The starting design is a 121-residue nanobody (VHH) that lays all three CDR loops against a fatty acid-binding protein. Every structure and binding outcome described here comes from computation, not measurement.

Target sequence: MSLAGTYEYASNENYSEWLSAVGIPAEYVAKMVAAKPVLEVSQNGNVVTIKTVAGDKSFTNTIKLGEESKASLPGGVEYTVSLSQSGNTLKGTWAMGGKSGDACVEVTGSNLIQSMSLGGVKAKRVYNRK

Starting design: QLQLVETGGGLVKPGGSLRLSCVVSGFSILIFLMAWVRQAPGKELEWVSSINAARGTTYYEDSVKGRFTISTDNAKNTLYLQMSSLKPEDTAVYYCARAYNYYGDWYFDHWGQGTQVTVSS

In silico complex, binder last:
Amino acid sequence: MSLAGTYEYASNENYSEWLSAVGIPAEYVAKMVAAKPVLEVSQNGNVVTIKTVAGDKSFTNTIKLGEESKASLPGGVEYTVSLSQSGNTLKGTWAMGGKSGDACVEVTGSNLIQSMSLGGVKAKRVYNRK
Amino acid sequence: QLQLVETGGGLVKPGGSLRLSCVVSGFSILIFLMAWVRQAPGKELEWVSSINAARGTTYYEDSVKGRFTISTDNAKNTLYLQMSSLKPEDTAVYYCARAYNYYGDWYFDHWGQGTQVTVSS
């Protein structure tokens, strides 16, 4: 089993709550929650590349495992993430402007599950493997 | 209590230059995209330029490309617009704004009070 693959958006839990808690404006939260992006994930050694595709538009996050990496939410909001890999799970923390929480990306046989937290708010996004 | 405060506007002759500044407090320009947006008399708001300071990426409206330069001083949490080769059609109130780019579409959620730029003989 490998992280690499193409994954179609399926569902979320508490994504709007997490986005609001990190300070994303309500109008933009609505757009982000309504989006159904495709993820194209590749990995070369300790470098994981996640391309987010919506229609003919895309953006890419590049994560260097074992180190702090810069990443963007849709819309260009910058945060950092520090992840390490165990099997098909990337686990660690995110930080943005004095806020921080847990972050996890887990790949199963049929899904990619992205999880993030801030305080008591725990969110996830589920994608189906294509 | 987010604040965006523009300065540097004024009266300038065609062909002249001005540098606009925007001092930002309440959030980091390294976290959020920043933009300049202008409104000429009797016209709608027009996006001018944006910057992702964290990545060093800049974006320009076609009519200002090569004449305007957006930049930041990240230590001072300050955004700049260097305007050169100014034309009468650049006359407008220039606003500093916090920006989002959702898959190519620009959105703005916080604005400064604006600074007037007038280009005339």
């Amino acid at each position: 089993m490998s992280l690499a693959g193409t994954y179609e958006y399926a569902s979320n839990e508490n994504y709007s709550e997490w986005l609001s808690a990190v300070g994303i404006p309500a109008e933009y939260v609505a757009k982000m929650v309504a989006a159904k992006p495709v993820l194209e994930v590749s990995q070369n050694g300790n470098v994981v590349t996640i391309k987010t595709v919506a229609g003919d538009k895309s953006f890419t996050n590049t994560i260097k495992l074992g180190e702090e990496s810069k990443a963007s939410l849709p819309g260009g909001v910058e945060y950092t993430v520090s992840l390490s890999q165990s099997g098909n799970t990337l686990k660690g923390t995110w930080a943005m402007g004095g806020k921080s929480g847990d972050a996890c990306v887990e790949v199963t046989g049929s899904n990619l599950i992205q999880s993030m937290s801030l305080g008591g708010v725990k969110a996830k996004r589920v994608y189906n493997r294509k | 209590q987010l604040q965006l405060v523009e300065t540097g506007g004024g009266l300038v002759k065609p062909g002249g230059s001005l540098r606009l500044s925007c001092v930002v407090s309440g959030f980091s320009i390294l976290i959020f995209l920043m933009a300049w947006v202008r409104q000429a008399p009797g016209k709608e708001l027009e996006w001018v330029s944006s910057i992702n300071a964290a990545r060093g990426t800049t974006y320009y409206e076609d009519s200002v490309k090569g004449r305007f330069t957006i930049s930041t001083d990240n230590a001072k949490n300050t955004l700049y617009l260097q305007m050169s080769s100014l034309k009468p059609e650049d006359t407008a109130v220039y606003y500093c704004a916090r920006a989002y780019n959702y898959y190519g579409d620009w959105y703005f959620d916080h604005w400064g009070q604006g600074t007037q730029v007038t280009v005339s003989s």

Numbering is sequential along each chain, not by an antibody scheme, and residues belong to the binder unless marked as the target's. In CDR1, Ile31 pairs backbone to backbone with target Glu78, on a strand, while Phe32 rests on target Val77. In CDR2, Asn52 and Arg55 also engage that glutamate. CDR3 bonds to the backbone of target Gly75 and spreads its tyrosines over target Pro25, Tyr28, Lys31 and Phe59. Each mutant is made from, and compared with, the incumbent, the best design so far.

Would Tyr103→Gln with Asp105→Glu tighten or loosen the grip on the target?

Result: Neither, likely. Gln103 still touches target Lys57 but gives up the ring's contacts with target Ala54 and Phe59, and Tyr102 leaves target Met32. Neither acid at 105 finds a steady partner. The lost packing appears dispensable, and the starting design stays.

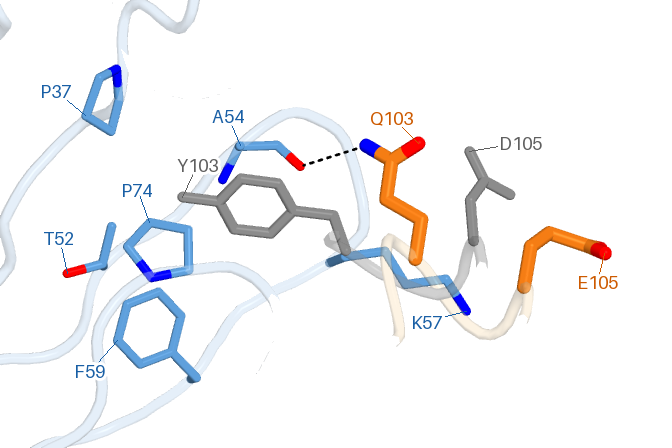
Tyr103→Gln and Asp105→Glu near target Lys57 and Phe59, with old side chains gray, new ones orange and target residues blue. Dashes in these pictures mark polar contacts in a single prediction; the discussion ignores those that don't recur across predictions.

How would you characterise the impact of Phe32→Leu on the bound state?

Result: The bound state is predicted to be greatly destabilised. Phe32 lies against target Val77, whereas the leucine mutant cannot be placed reliably. Leucine is also hydrophobic, so the ring's size or flat shape probably matters.

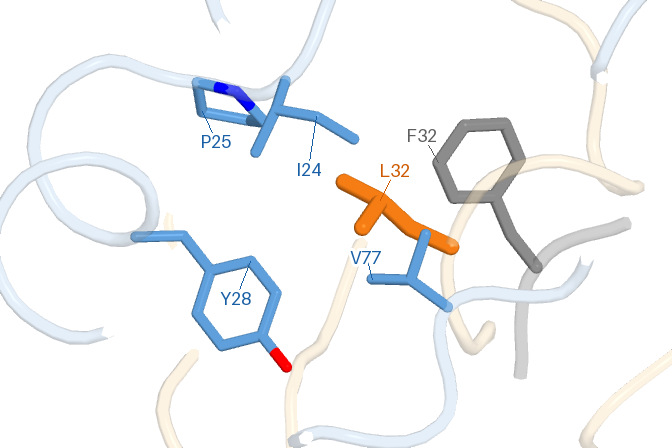
Phe32→Leu beside target Ile24, Pro25 and Val77.

How would you describe the impact of Ile31→Thr with Leu33→Pro on binding?

Result: Negative, most likely. Both positions keep their partners, target Glu78 and Met96 for 31 and target Gly76 for 33. However, Tyr100 slips off target Pro25 and Val77, and Tyr102 off target Met32. A change in CDR1 may be unsettling CDR3, though neither substitution can be singled out.

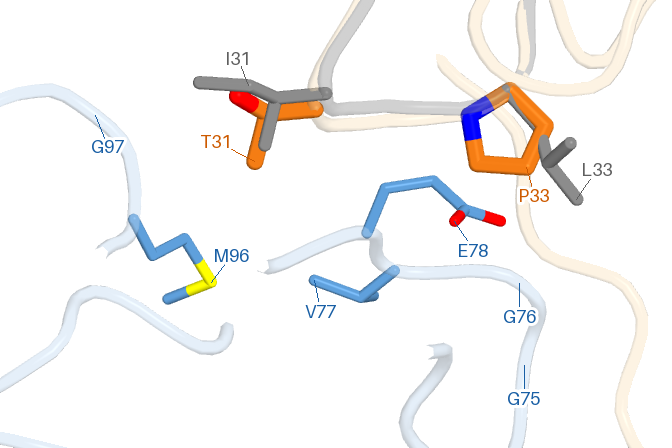
Ile31→Thr and Leu33→Pro near target Gly76, Glu78 and Met96.

Does Leu33→Ala with Asn101→Asp sacrifice binding strength?

Result: No, predicted strength is preserved. The small Ala33 only grazes target Gly76, while Asp101 keeps the main-chain hydrogen bond to target Gly75. A new salt bridge from Asp105 to target Lys57 may offset the reduced packing. The incumbent stays.

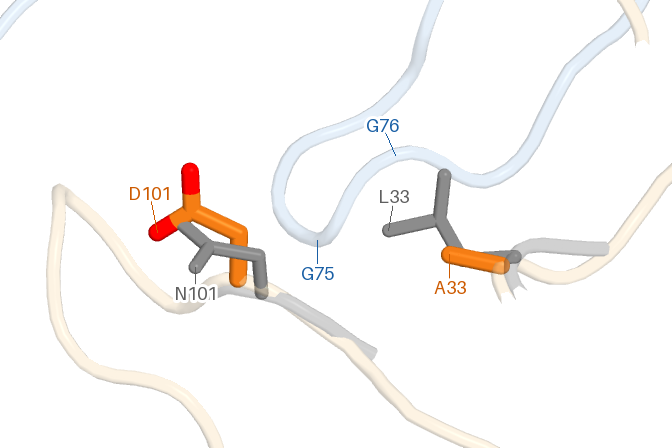
Leu33→Ala and Asn101→Asp beside target Gly75 and Gly76.

Would Leu30→Tyr tighten or loosen the grip on the target?

Result: Loosen it, by prediction. Leu30 hardly reaches target Glu78, whereas tyrosine forms a hydrogen bond to target Lys70. The contacts do not explain the decline.

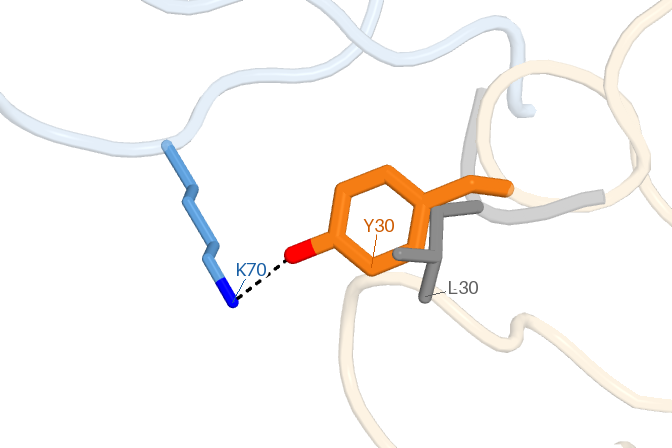
Leu30→Tyr near target Lys70.

How would you characterise the impact of Ile31→Leu on the bound state?

Result: The modelled bound state is destabilised. The backbone pairing with target Glu78 survives, but contact with target Met96 disappears. Leucine is the same size but branches farther out, which seems to fit the methionine less well.

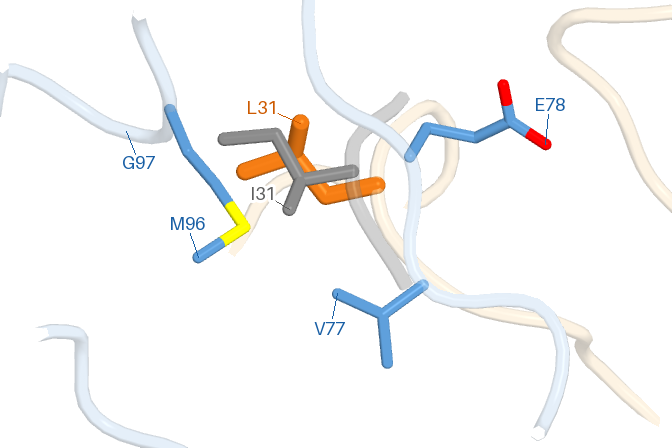
Ile31→Leu beside target Glu78 and Met96.

How would you describe the impact of Arg55→Tyr with Tyr107→Gly on binding?

Result: Strongly negative, most likely. In the incumbent, Arg55 forms a salt bridge with target Glu78 and a hydrogen bond to target Ser72, while Tyr107 bonds to target Lys31. The mutant has no dependable binding position. Losing the charge pair is a plausible cause, but the side chain at 107 goes too.

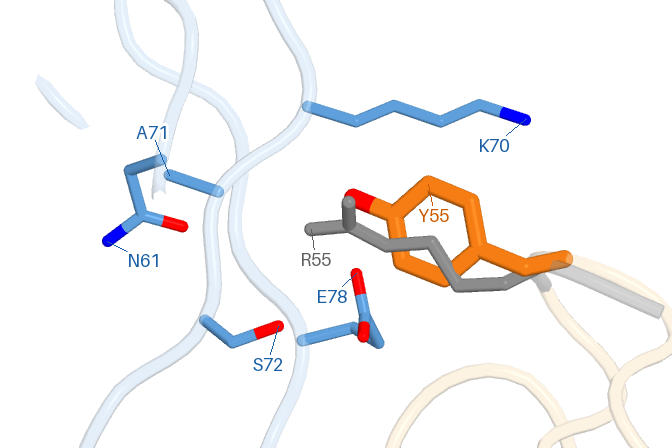
Arg55→Tyr, overlaid on the earlier design's pose, near target Ser72 and Glu78.

Does Ile31→Tyr sacrifice binding strength?

Result: No, strength is expected to hold. Tyrosine retains the contacts with target Glu78 and Met96 and adds a hydrogen bond to the backbone of target Gly97. Meanwhile, Tyr102 loses its bond to target Lys31 and Tyr107 its packing there. Gains and losses may cancel, and the substitution is not kept.

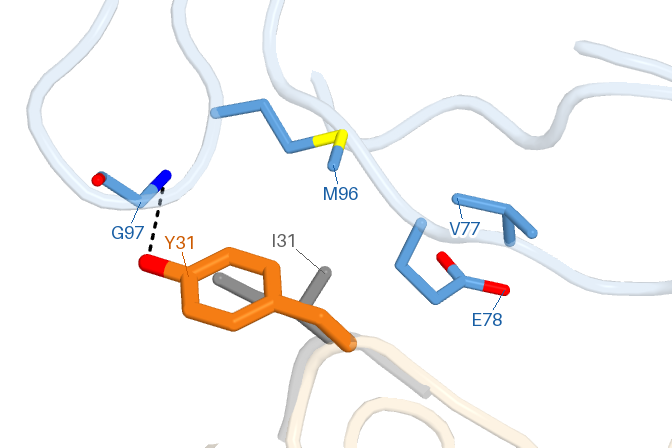
Ile31→Tyr beside target Glu78, Met96 and Gly97.

Would Phe32→Met with Asn101→Val tighten or loosen the grip on the target?

Result: Loosen it sharply, the prediction says. The original residues touch target Val77 and Gly75 respectively, and no convincing complex emerges once they are replaced. This fits a need for the ring at 32, although the branched valine could also distort CDR3.

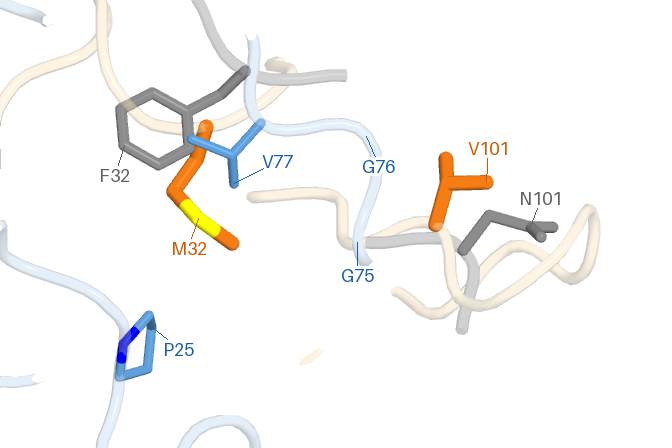
Phe32→Met and Asn101→Val near target Gly75 and Val77.

How would you characterise the impact of Ile31→Asn on the bound state?

Result: The bound state is predicted to be greatly stabilised. Asn31 keeps the main-chain pairing and the contact with target Met96, and adds hydrogen bonds to the backbones of target Glu78 and Gly97. Phe32 now also reaches target Met96. A compact amide apparently suits these exposed backbone groups, engaging both where tyrosine's side chain bonds only to the glycine. This mutant becomes the incumbent.

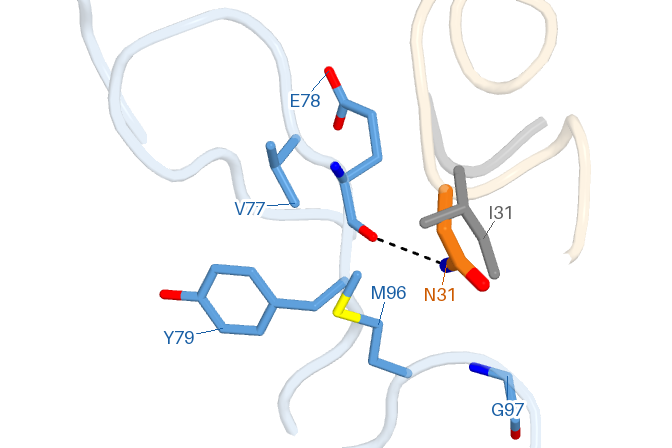
Ile31→Asn among target Glu78, Met96 and Gly97.

How would you describe the impact of Tyr100→Phe with Asp109→Met on binding?

Result: Positive, most likely. Phe100 covers target Pro25, Tyr28 and Val77 just as tyrosine does, and Met109 replaces an acid against that proline. Arg98 and His110 also close in on it. Less polar surroundings probably suit the proline ring, though the credit cannot be divided. Both substitutions are carried forward.

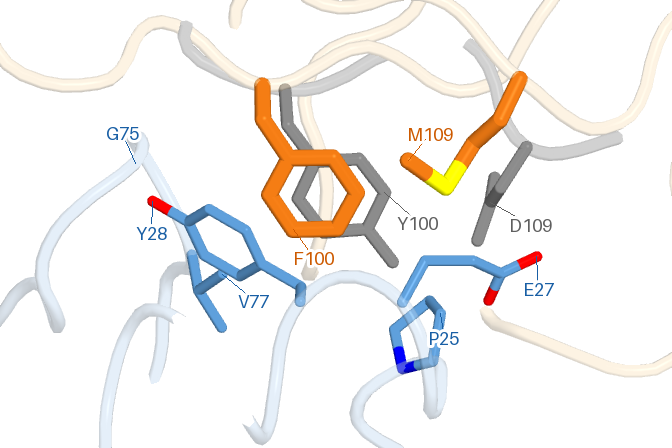
Tyr100→Phe and Asp109→Met near target Pro25, Tyr28 and Val77.

Does Arg55→Tyr with Phe100→Val sacrifice binding strength?

Result: Yes, a great deal of predicted strength is sacrificed. The pair removes both the charge facing target Glu78 and the ring spanning target Pro25, Tyr28 and Val77, leaving the binder's placement uncertain. Both mutants carrying Tyr55 fare badly, but neither tests it alone.

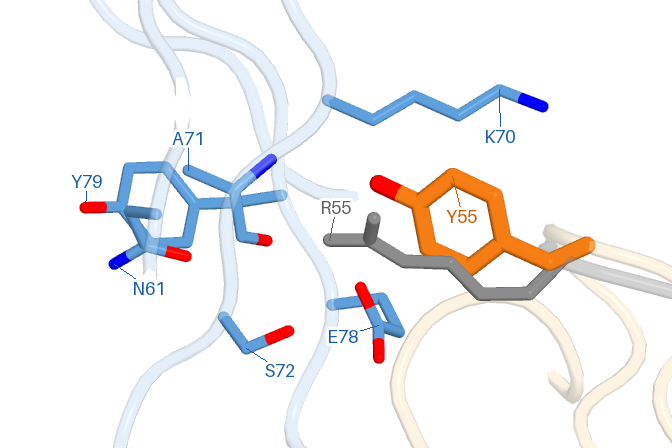
Arg55→Tyr, overlaid on the earlier design's pose, beside target Lys70, Ser72 and Glu78.

Would Tyr107→Lys tighten or loosen the grip on the target?

Result: Tighten it, by prediction. Position 107 trades its contacts with target Lys31 for a salt bridge to target Glu27 and packing against target Tyr28. The positive charge seems to complement the acid on this helix. Phe32 and Arg98 also reach target Gly23, and Phe100 takes over target Ile24 from Phe32, while Tyr103 loses some contact. Lys107 joins the incumbent.

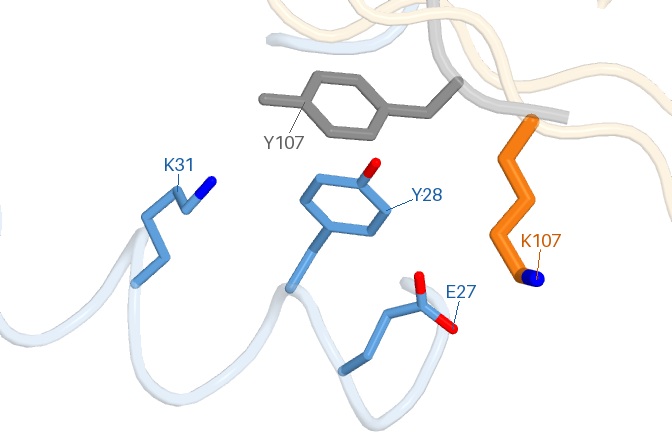
Tyr107→Lys beside target Glu27, Tyr28 and Lys31.

How would you characterise the impact of Asn31→Lys on the bound state?

Result: The computed bound state is severely destabilised. The amide that bonds to target Glu78 and Gly97 is gone, and no trustworthy arrangement is found. Since bulky tyrosine is tolerated here in the starting design, lysine's charge or flexibility is a likelier cause than size alone.

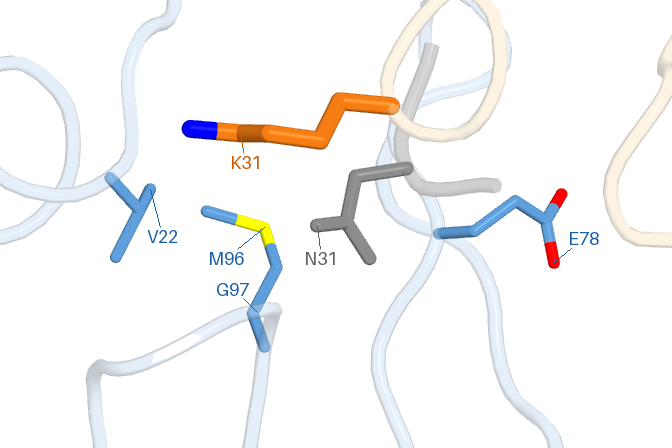
Asn31→Lys near target Glu78, Met96 and Gly97.

How would you describe the impact of Phe100→Ser on binding?

Result: Very negative, most likely. Serine still touches target Tyr28 and Gly75 but loses target Ile24, Pro25 and Val77. Hydrogen bonds from Asn31 to target Gly97 and from Arg98 to target Gly23 also vanish. The ring appears to fill a hydrophobic patch and steady the contacts around it.

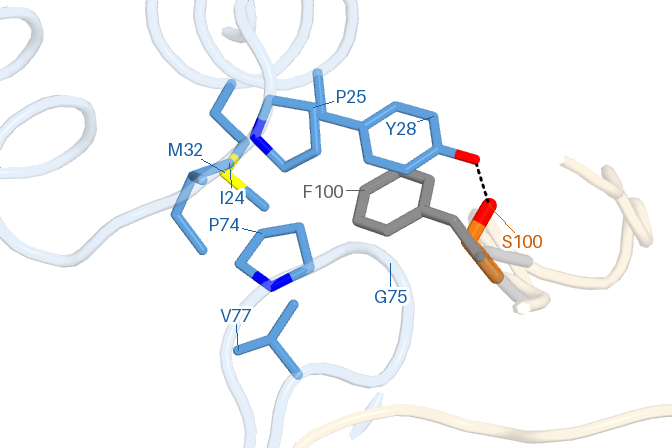
Phe100→Ser among target Ile24, Pro25, Tyr28 and Val77.

Does Ala99→Gln sacrifice binding strength?

Result: Yes, strength is expected to fall. Alanine has no lasting target contact, and glutamine merely brushes target Gly75. Phe32 leaves target Gly23, and Asp105 swaps a hydrogen bond to target Tyr28 for a salt bridge with target Lys31. The cost may be indirect, with the larger side chain shifting the loops.

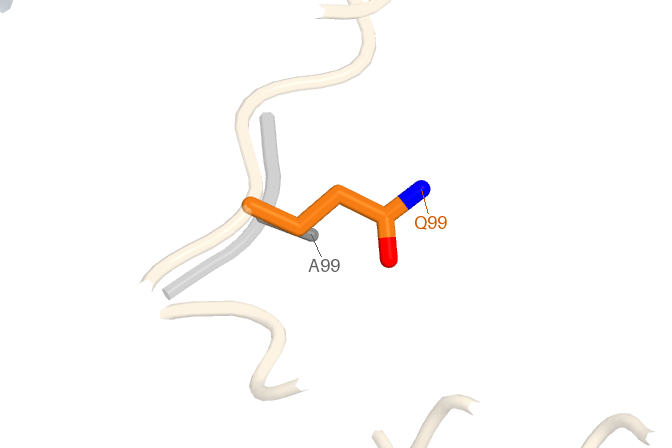
Ala99→Gln, with no target residue close enough to be drawn.

Would Asn31→Thr tighten or loosen the grip on the target?

Result: Loosen it, as modelled. Threonine preserves the main-chain pairing, the packing against target Met96 and the bond to target Gly97, but lacks asparagine's additional bond to the backbone of target Glu78. Phe32 also parts from target Met96. Being small and polar seems insufficient to match the amide.

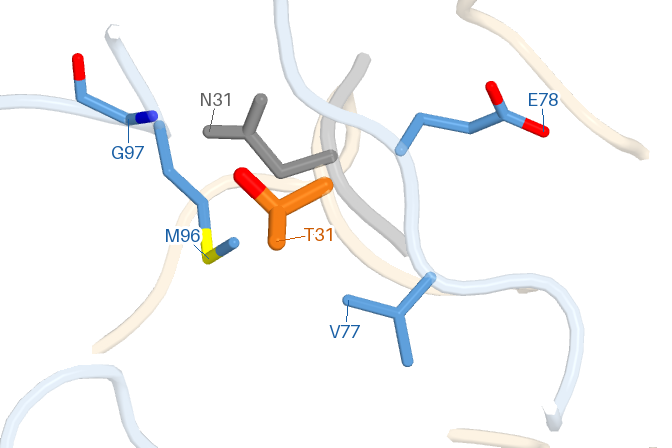
Asn31→Thr beside target Glu78, Met96 and Gly97.

How would you characterise the impact of Phe100→Tyr on the bound state?

Result: The predicted stability is essentially unaltered. Tyrosine keeps the ring's contacts and adds a hydrogen bond to the backbone of target Pro74, while Arg98 loses its bond to target Gly23 and Met109 leaves target Pro25. Either ring appears to serve, hinting that the earlier paired gain owes more to Met109, although position 107 has since changed. Phe100 stays.

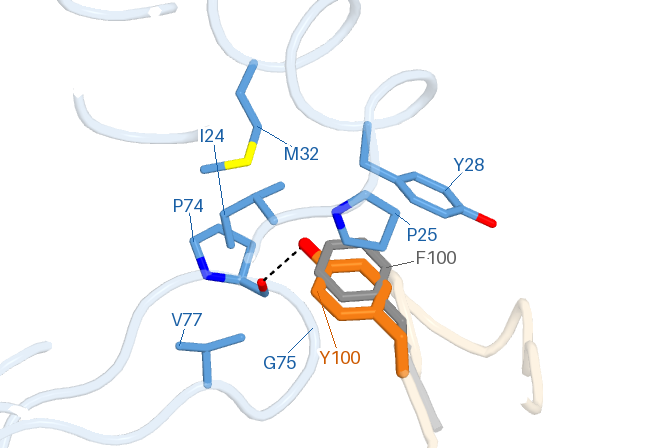
Phe100→Tyr among target Pro25, Tyr28, Pro74 and Val77.

The best design overall carries Ile31→Asn, Tyr100→Phe, Tyr107→Lys and Asp109→Met, and is predicted to bind far better than the starting design.

Final design: QLQLVETGGGLVKPGGSLRLSCVVSGFSILNFLMAWVRQAPGKELEWVSSINAARGTTYYEDSVKGRFTISTDNAKNTLYLQMSSLKPEDTAVYYCARAFNYYGDWKFMHWGQGTQVTVSS

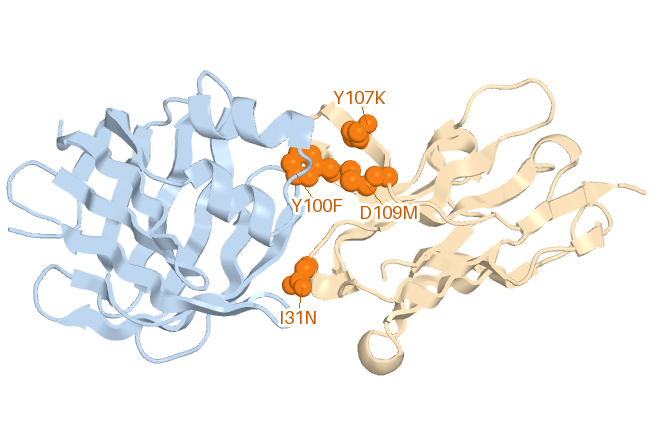
The whole final complex, with the target pale blue, the binder pale orange and side chains that differ from the start as orange spheres.

What does this target want from a binder?

The predictions favor asparagine at 31, bonding to the backbones of target Glu78 and Gly97, and aromatic rings on the neighboring hydrophobic surface: phenylalanine at 32 against target Val77, and phenylalanine or tyrosine at 100 across target Pro25 and Tyr28. They also favor lysine at 107 opposite target Glu27. On the less certain evidence of paired substitutions, they favor methionine at 109 against target Pro25 and keeping arginine at 55 beside target Glu78.

Positions 33, 101, 103 and 105 accept some substitutions without predicted benefit. The changes the predictions disfavor are removing the ring at 32 or 100, replacing Asn31 with lysine or threonine, and introducing leucine at 31, tyrosine at 30 or glutamine at 99.